# An antibody Fv against a GIY-YIG nuclease family protein

The target is a GIY-YIG nuclease family protein from Bacteroidota, possibly a single domain of it, and the binder is an antibody Fv. All structures and binding outcomes here are computational estimates, and none has been measured.

Target: MRRSCPNGIPSGKTVDCHRSGSSNFLLLPYYTYILKSLKDGGYYFGHTKNLDIRLKQHNAGKVRSTKSRIPFVVHYVEEFSSKTEAAKREYFFKQIDGYHFLKSSGII

Starting design: VH: EVQLVESGGGLVQPGKSLKLSCEASGFTFKYAPMHWVRQAPGRGLESVAYINGVTSYSKYADAVKGRFTVSRDNAKNLLFLQMNILKSEDTAMYYCARFIPPKDYWGQGTMVTVSS VL: DIQMTQSPSSLPASLGDRVTINCQASQDVLSTLNWYQQKPGKAPKLLIYYASELQDGVPSRFSGSGSGRDSSFTISSLESEDIGSYYCQQRLKAPYTFGPGTKLEIK

Modelled complex:
């Protein structure tokens, strides 16, 4: 056992500080996601550490901005090793250049 | 620990087919976009195919469009590359890869040789 | 597909030289550009991501810069272990295309 929970964990990374032994420092991904509303056919952009949980929150009506548009399905996913990069990608998707990228790539 | 293990390479005649597999472990496979990258002997790296996680959204290099199909089995943590109408220029080491900056994961590769 | 070019294709250099490799994309890649080093018989190693971010454990003599369609990679003082092939890669749009590579050699 070499480490428990190091100081200075890089911003946007998630680690399992409760685990000890040879794999006591796990880096979990962050996701940038696009949901598609089955009600209106439109899209929602977000980022999260746990996509299964986040989708359930949306579909349970627990997210104010999407409550009126449920149910949703996951339409497209990208993964990153930091929250910052996942957030930057979400921001890009919400900009005009991002919209053109998504359209020309056939994602939306 | 993230591991990617390719298999299914070999010697095959032009015009024939071959299916490559990649077994993934150590991460949540179903949400990870996956890639096939090849490198011909003495040549540079070439992306071949891309497949998104939960949906089957996929993209191909122009050189392989219409001949290669990428697919996945998320329940078994498997990535596949179906290669049809093989040509001598498809001769290469084929890698499966998971690109998650700042960290990239590559398999050891499986060699495909297309020769008569 | 986003087309990638690299120059030079082969680069003989002396130990201690400042080495620069250039990469150009067919469209703006919005700084989503990586640099890789590959040794013979080995998988590529990521050195630089997002055009200028240095990967952990990569020596500070390596650096990257660029915006829009144009990027460059620099080794400030060449060391013998830096010999190998170098590739740029765009990460804006799948398939994530690579440049054709630059073979760096001691002359």
């Amino acid at each position: 056992m070499r480490r428990s929970c190091p100081n200075g964990i890089p911003s946007g990374k998630t680690v399992d500080c409760h685990r000890s032994g040879s794999s006591n420092f796990l880096l979990l991904p962050y996701y940038t996601y696009i949901l598609k509303s089955l009600k209106d056919g439109g899209y929602y952009f977000g980022h999260t550490k746990n996509l299964d949980i986040r989708l359930k929150q949306h579909n349970a009506g627990k997210v104010r901005s999407t409550k009126s548009r449920i149910p949703f399905v996951v339409h497209y996913v990208e993964e990153f090793s930091s929250k910052t990069e996942a957030a930057k990608r979400e921001y890009f998707f919400k900009q005009i250049d991002g919209y053109h990228f998504l359209k020309s790539s056939g994602i939306i | 620990e993230v591991q990617l293990v390719e298999s299914g390479g070999g010697l095959v005649q032009p015009g024939k087919s071959l299916k490559l597999s990649c077994e993934a472990s150590g991460f949540t496979f179903k949400y990870a976009p996956m890639h096939w990258v090849r490198q011909a002997p003495g040549r540079g790296l070439e992306s071949v195919a891309y497949i998104n996680g939960v949906t089957s959204y996929s993209k191909y290099a122009d050189a392989v469009k219409g001949r290669f199909t990428v697919s996945r089995d998320n329940a078994k943590n498997l990535l596949f590359l179906q290669m049809n109408i093989l040509k001598s220029e498809d001769t290469a080491m084929y890698y499966c890869a998971r690109f998650i900056p700042p960290k990239d994961y590559w398999g050891q590769g499986t060699m495909v040789t297309v020769s008569s | 597909d986003i087309q990638m070019t690299q120059s030079p294709s082969s680069l003989p250099a002396s130990l201690g030289d400042r080495v620069t490799i250039n990469c150009q994309a067919s469209q703006d890649v919005l700084s989503t550009l990586n640099w890789y080093q590959q040794k013979p018989g080995k998988a590529p190693k990521l050195l630089i991501y997002y055009a200028s971010e240095l990967q952990d454990g990569v020596p500070s003599r390596f650096s990257g810069s660029g915006s829009g369609r144009d990027s460059s990679f620099t080794i400030s003082s060449l060391e013998s272990e830096d010999i190998g092939s170098y590739y740029c890669q765009q990460r804006l749009k799948a398939p994530y295309t690579f440049g054709p590579g630059t073979k760096l050699e001691i002359k």

Residues are numbered sequentially along each chain, without an antibody numbering scheme.

The heavy chain makes most of the starting interface. In CDR-H1, heavy-chain Lys30 and Tyr31 meet the target's helical Asp52. CDR-H2 lies along the target strand from Val74 to Val77 and reaches Ser105. In CDR-H3, heavy-chain Arg98 forms a salt bridge with target Glu79, while heavy-chain Ile100 and Pro101 sit by target Ser81. Light-chain Leu30 and Tyr50 rest on the target's Phe92 and Glu85, respectively.

## Trial 1. Light-chain A94F

Light-chain A94F is expected to weaken binding greatly. The original alanine, in CDR-L3, has no steady contact with the target, and the phenylalanine variant cannot be placed with confidence. The large ring may disturb neighbouring loops, but no contact shows this. The starting design remains the running best.

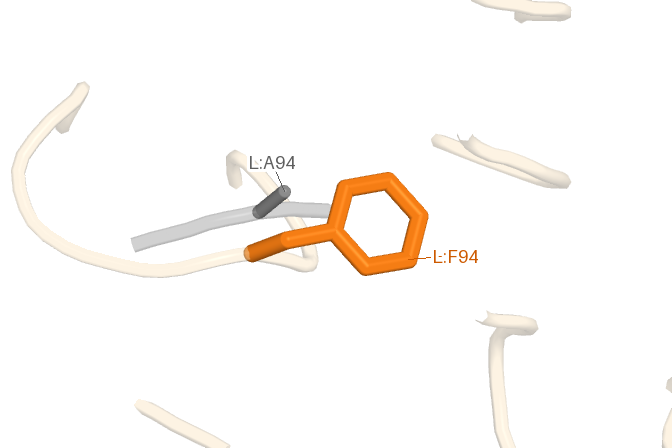
Light-chain A94F on the earlier pose, with the old side chain gray and the new one orange; target residues, blue in these close-ups, are too distant to appear. Only one of the repeated predictions is pictured each time, with dashes for its possible hydrogen bonds; the text counts only contacts that most of the models share.

## Trial 2. Heavy-chain Y31W + light-chain R91Y

For heavy-chain Y31W + light-chain R91Y, predicted binding deteriorates sharply relative to the running best. The Fv adopts a different pose. Heavy-chain Tyr31 lies against target Tyr31, Leu51 and Asp52, whereas the tryptophan meets target Phe92 and Phe101 and hydrogen-bonds through its backbone to Arg89. Light-chain position 91, in CDR-L3, has no steady contact in either form. Neither substitution can be blamed alone, and the pair is dropped.

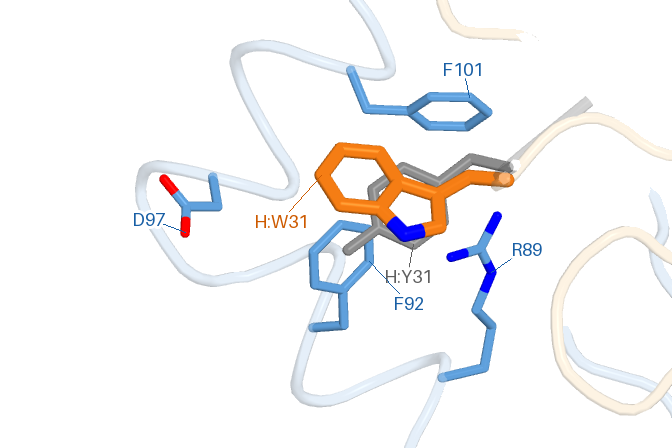
Heavy-chain Y31W with target Arg89, Phe92, Asp97 and Phe101.

## Trial 3. Heavy-chain Y31W + light-chain T32F

Judged against the running best, the heavy-chain Y31W + light-chain T32F variant has a firmer modelled hold. This time the tryptophan keeps the tyrosine's contacts, including the hydrogen bond to target Asp52, and also reaches Val74. In CDR-L1, a threonine without steady contacts becomes a phenylalanine lying against target Phe92. Both rings plausibly bury more nonpolar surface, though their contributions cannot be separated. Both are carried forward.

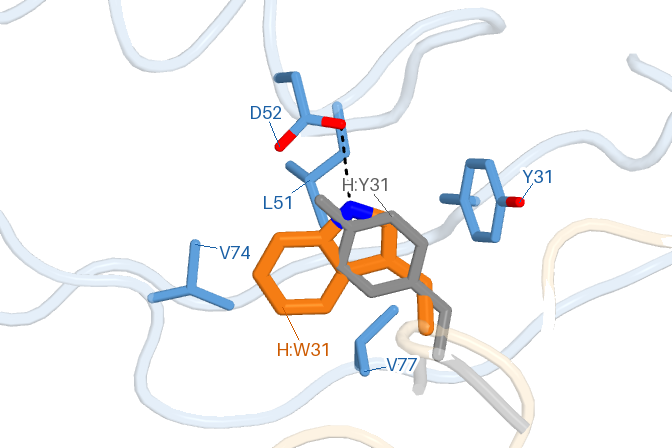
Heavy-chain Y31W with target Tyr31, Leu51, Asp52, Val74 and Val77.

## Trial 4. Light-chain K93L

The prediction is that light-chain K93L weakens binding. The CDR-L3 lysine only grazes target Phe101, Ser104 and Ser105, while leucine settles against Phe101 and Ser105. The light-chain Leu92 backbone gains a hydrogen bond to target Arg89, but heavy-chain Val54 loses target Tyr76. These contacts do not readily explain the decline; the exposed site may suit a charged side chain. Lysine stays.

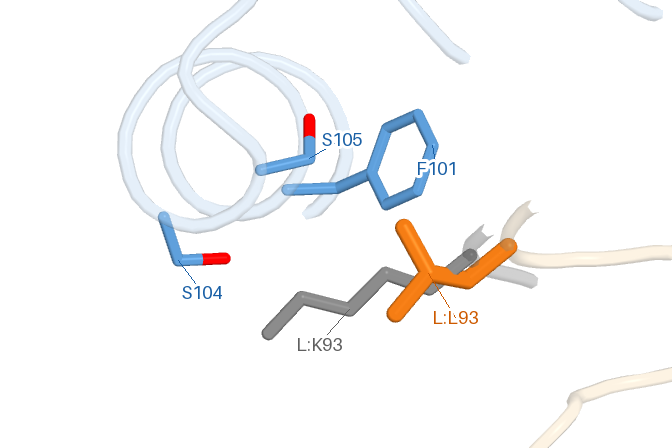
Light-chain K93L with target Phe101, Ser104 and Ser105.

## Trial 5. Heavy-chain G53D

With heavy-chain G53D, computed binding falls far below that of the running best. The CDR-H2 glycine just brushes target Val77. Aspartate forms a salt bridge with target Arg89, but in a different pose. A side chain may not fit beside the strand in the original arrangement, so glycine is kept.

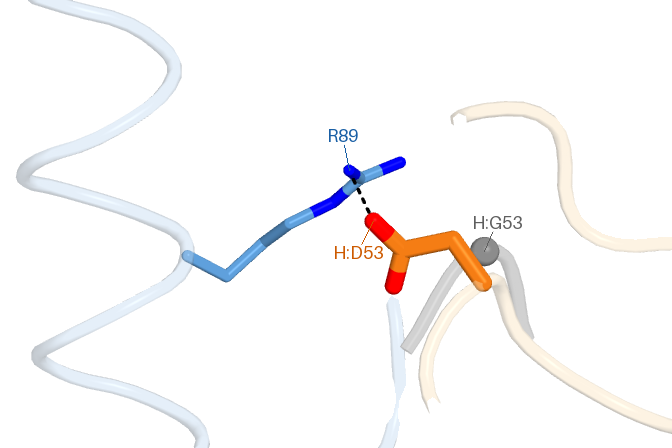
Heavy-chain G53D with target Arg89.

## Trial 6. Heavy-chain P101S

The heavy-chain P101S variant is predicted to hold the target more firmly than the running best. Like proline, serine rests on target Phe80 and makes backbone hydrogen bonds with Ser81, while heavy-chain Pro33 loses target Glu79. No new contact accounts for the gain. Removing the proline ring may let CDR-H3 settle more comfortably. The substitution joins the running best.

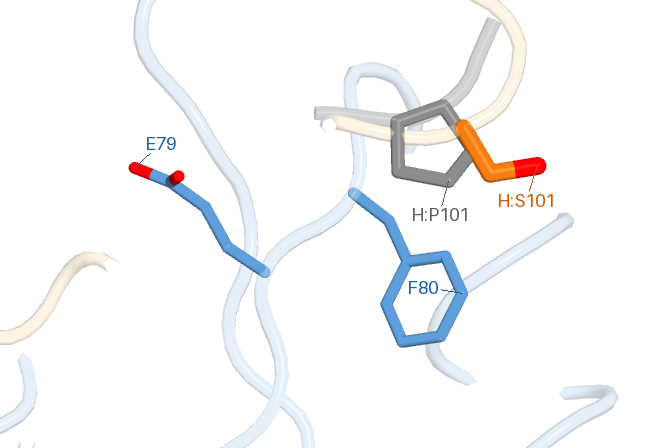
Heavy-chain P101S with target Glu79 and Phe80.

## Trial 7. Heavy-chain P102K

Heavy-chain P102K is expected to leave binding about the same. Lysine makes fuller contact with target Ser81 than this CDR-H3 proline does. However, heavy-chain Ser101 trades its backbone hydrogen bonds to Ser81 for one from its side chain, and heavy-chain Ile100 leaves target Pro29. Gains and losses appear to cancel, and proline remains.

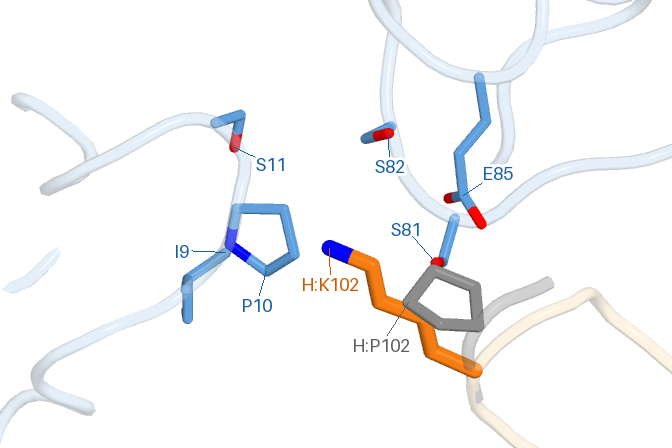
Heavy-chain P102K with target Ile9, Pro10, Ser11, Ser81, Ser82 and Glu85.

## Trial 8. Heavy-chain I100T + light-chain R91Y

For heavy-chain I100T + light-chain R91Y, predicted binding improves on the running best. Threonine gives up isoleucine's contact with target Pro29, keeps Glu79 and Phe80, and hydrogen-bonds to Ser81 through both backbone and side chain. Heavy-chain Ser101 loses one of its bonds to that serine. The new light-chain tyrosine only skims target Glu85 and Arg89, while light-chain Tyr49 gains contact with Glu85.

A smaller residue may let CDR-H3 approach the target backbone, but the credit belongs to the pair, and both are carried forward. Each substitution from trial 2 has now proved acceptable in another context.

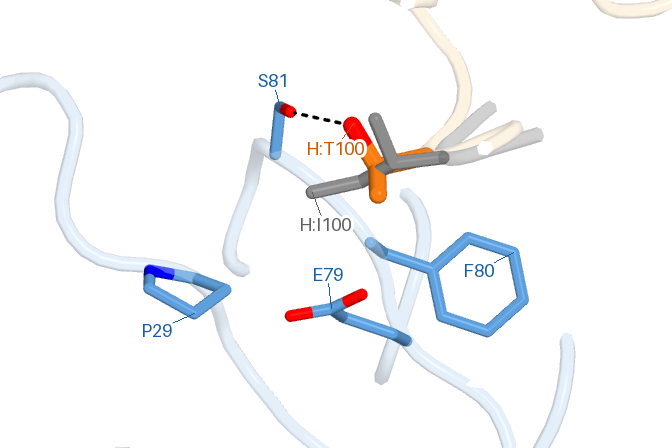
Heavy-chain I100T with target Pro29, Glu79, Phe80 and Ser81.

## Trial 9. Heavy-chain Y50R + light-chain K93Q

Against the running best, the heavy-chain Y50R + light-chain K93Q variant has a looser modelled hold. Where the CDR-H2 tyrosine hardly meets the strand, arginine forms a hydrogen bond with target Tyr76 and a salt bridge with Glu78. Nearby, heavy-chain Asn52 loses its packing against target Val77, and heavy-chain Tyr57 exchanges its bond to target Ser105 for bonds to His75 and Ile107. Glutamine, like lysine, rests on target Phe101. Either the CDR-H2 rearrangement or the loss of the light-chain charge could be responsible, and neither substitution is kept.

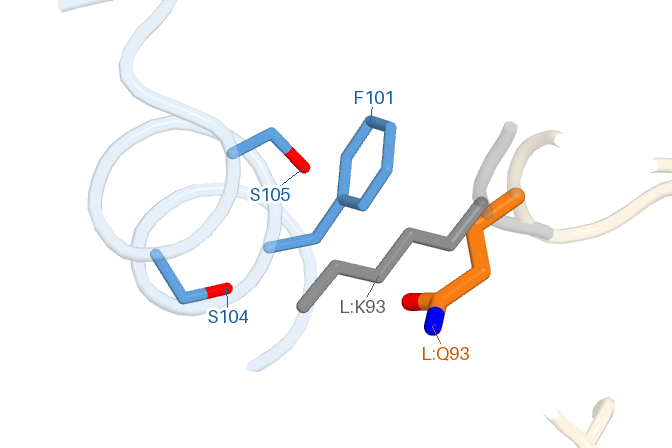
Light-chain K93Q with target Phe101, Ser104 and Ser105.

## Trial 10. Heavy-chain T100N + S101T

Heavy-chain T100N + S101T is predicted to weaken binding. Asparagine keeps target Glu79, Phe80 and the backbone-to-backbone bond with Ser81, but loses threonine's other bonds to that serine. Position 101 leaves Phe80, and its backbone now bonds to the Ser81 side chain instead of the main chain. Together, the two slightly larger residues probably fit this loop less well. The running best stands.

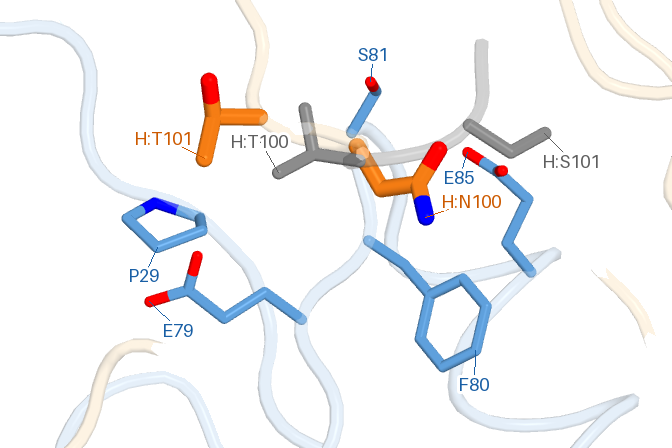
Heavy-chain T100N + S101T with target Pro29, Glu79, Phe80, Ser81 and Glu85.

## Trial 11. Heavy-chain G53N + R98F

With heavy-chain G53N + R98F, computed binding deteriorates greatly relative to the running best. The pose changes, and the salt bridge to target Glu79 disappears. Phenylalanine lies against target Phe101 and Ser105, while asparagine makes only glancing contact with Glu78, Phe80 and Arg89. Filling the glycine position, removing the charge, or both may dislodge the Fv. The pair is discarded.

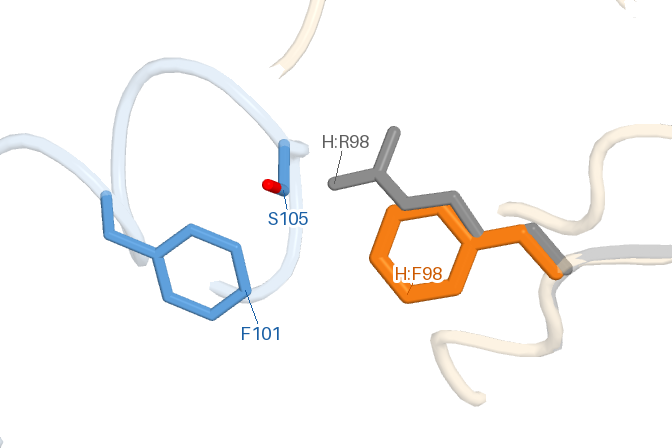
Heavy-chain R98F with target Phe101 and Ser105.

## Trial 12. Heavy-chain T100A

The heavy-chain T100A variant's predicted hold is neither firmer nor looser than that of the running best. Alanine loses the side-chain hydrogen bond to target Ser81 but preserves the backbone bonds and the contacts with Glu79 and Phe80. Heavy-chain Lys103 and light-chain Tyr91 gain bonds to target Ser81 and Glu85, respectively. The hydroxyl thus appears dispensable, although threonine is retained.

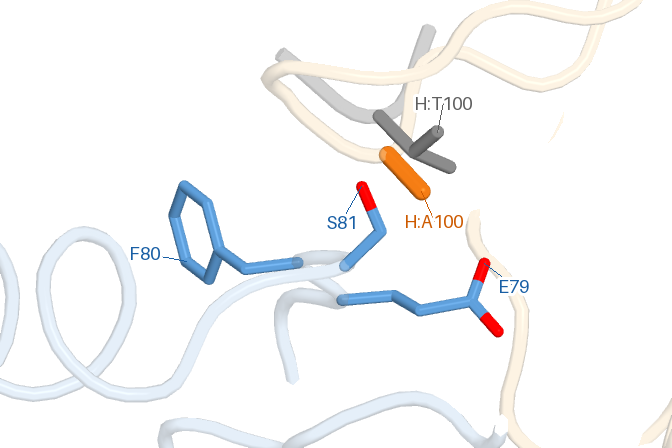
Heavy-chain T100A with target Glu79, Phe80 and Ser81.

## Trial 13. Heavy-chain S101F

The expectation is that heavy-chain S101F leaves binding essentially unchanged. Phenylalanine lacks serine's contact with target Phe80 but keeps the backbone-to-backbone bond with Ser81, and a few contacts form elsewhere. That such different side chains fare alike suggests that the main chain matters most here. Serine stays.

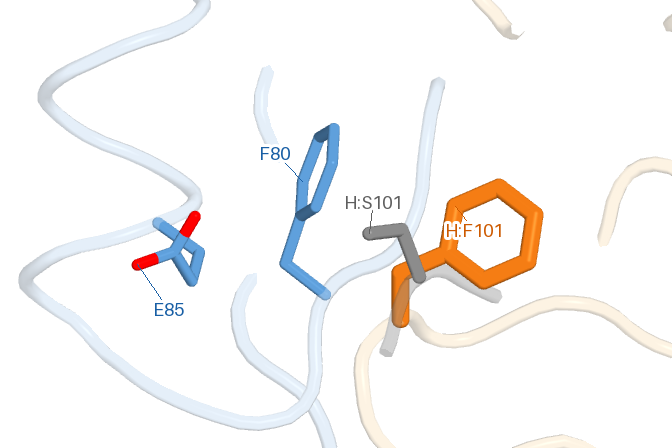
Heavy-chain S101F with target Phe80 and Glu85.

## Trial 14. Heavy-chain T100S

For heavy-chain T100S, modelled binding stays level with the running best. Serine keeps the bonds to target Ser81 and adds others to Glu79 and the Ser81 backbone, but loses Phe80. The extra polar contacts bring no net gain, consistent with a position that mainly needs a small residue. Threonine remains.

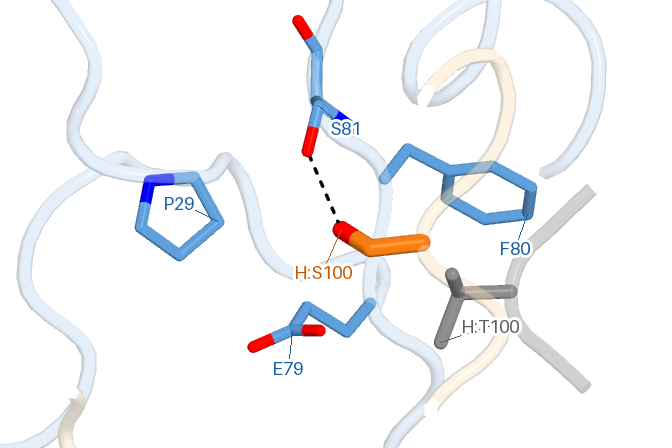
Heavy-chain T100S with target Pro29, Glu79, Phe80 and Ser81.

## Trial 15. Heavy-chain R98Y

Judged against the running best, heavy-chain R98Y loosens the predicted hold. Tyrosine replaces the salt bridge to target Glu79 with packing and a hydrogen bond, and it also reaches Leu27. The pose shifts, bringing heavy-chain Val2 and Gly26 to that leucine, while heavy-chain Trp31 loses its bond to target Asp52. A neutral ring seems to anchor the Fv less well than the charge pair, so arginine is kept.

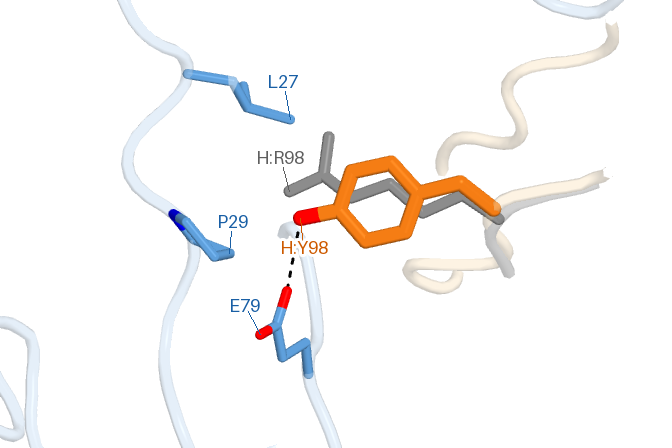
Heavy-chain R98Y with target Leu27, Pro29 and Glu79.

## The resulting design

The best design overall comes from trial 8 and carries heavy-chain Y31W + I100T + P101S and light-chain T32F + R91Y. Its interface is modelled with confidence, and its predicted binding is far better than at the start.

Final design: VH: EVQLVESGGGLVQPGKSLKLSCEASGFTFKWAPMHWVRQAPGRGLESVAYINGVTSYSKYADAVKGRFTVSRDNAKNLLFLQMNILKSEDTAMYYCARFTSPKDYWGQGTMVTVSS VL: DIQMTQSPSSLPASLGDRVTINCQASQDVLSFLNWYQQKPGKAPKLLIYYASELQDGVPSRFSGSGSGRDSSFTISSLESEDIGSYYCQQYLKAPYTFGPGTKLEIK

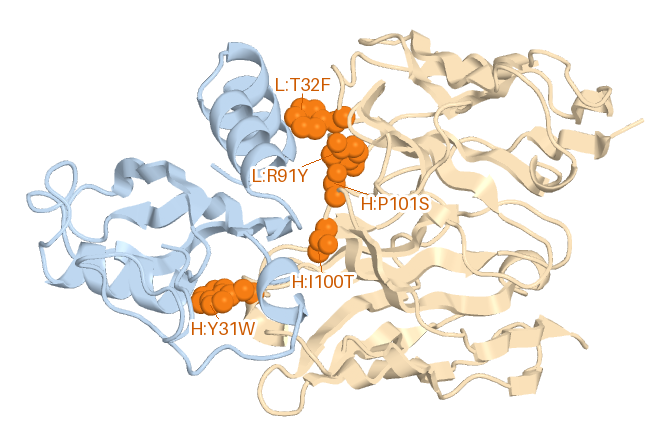
The final complex, with the target pale blue, the binder pale orange and the side chains that differ from the start as orange spheres.

## What the target asks of a binder

The predictions favor two positive anchors, heavy-chain Lys30 at target Asp52 and heavy-chain Arg98 at target Glu79, although only the arginine is tested by substitution. Between these sites, heavy-chain Asn52, Val54 and Tyr57 cover the strand from Val74 to Val77. Aromatic rings are favored, as a pair, at heavy-chain position 31 beside target Leu51 and Val74, and at light-chain position 32 beside target Phe92.

At target Ser81, the models favor backbone hydrogen bonding from CDR-H3. Threonine, serine and alanine serve about equally at heavy-chain position 100, with light-chain Tyr91 present throughout. At heavy-chain position 101, serine does better than proline, and phenylalanine is tolerated.

The predictions argue against a side chain at heavy-chain Gly53, an aromatic replacement for heavy-chain Arg98, a bulky ring at light-chain Ala94 and, more tentatively, a neutral replacement for light-chain Lys93. A new salt bridge or hydrophobic patch counts for little in these models when it comes at the cost of the established pose.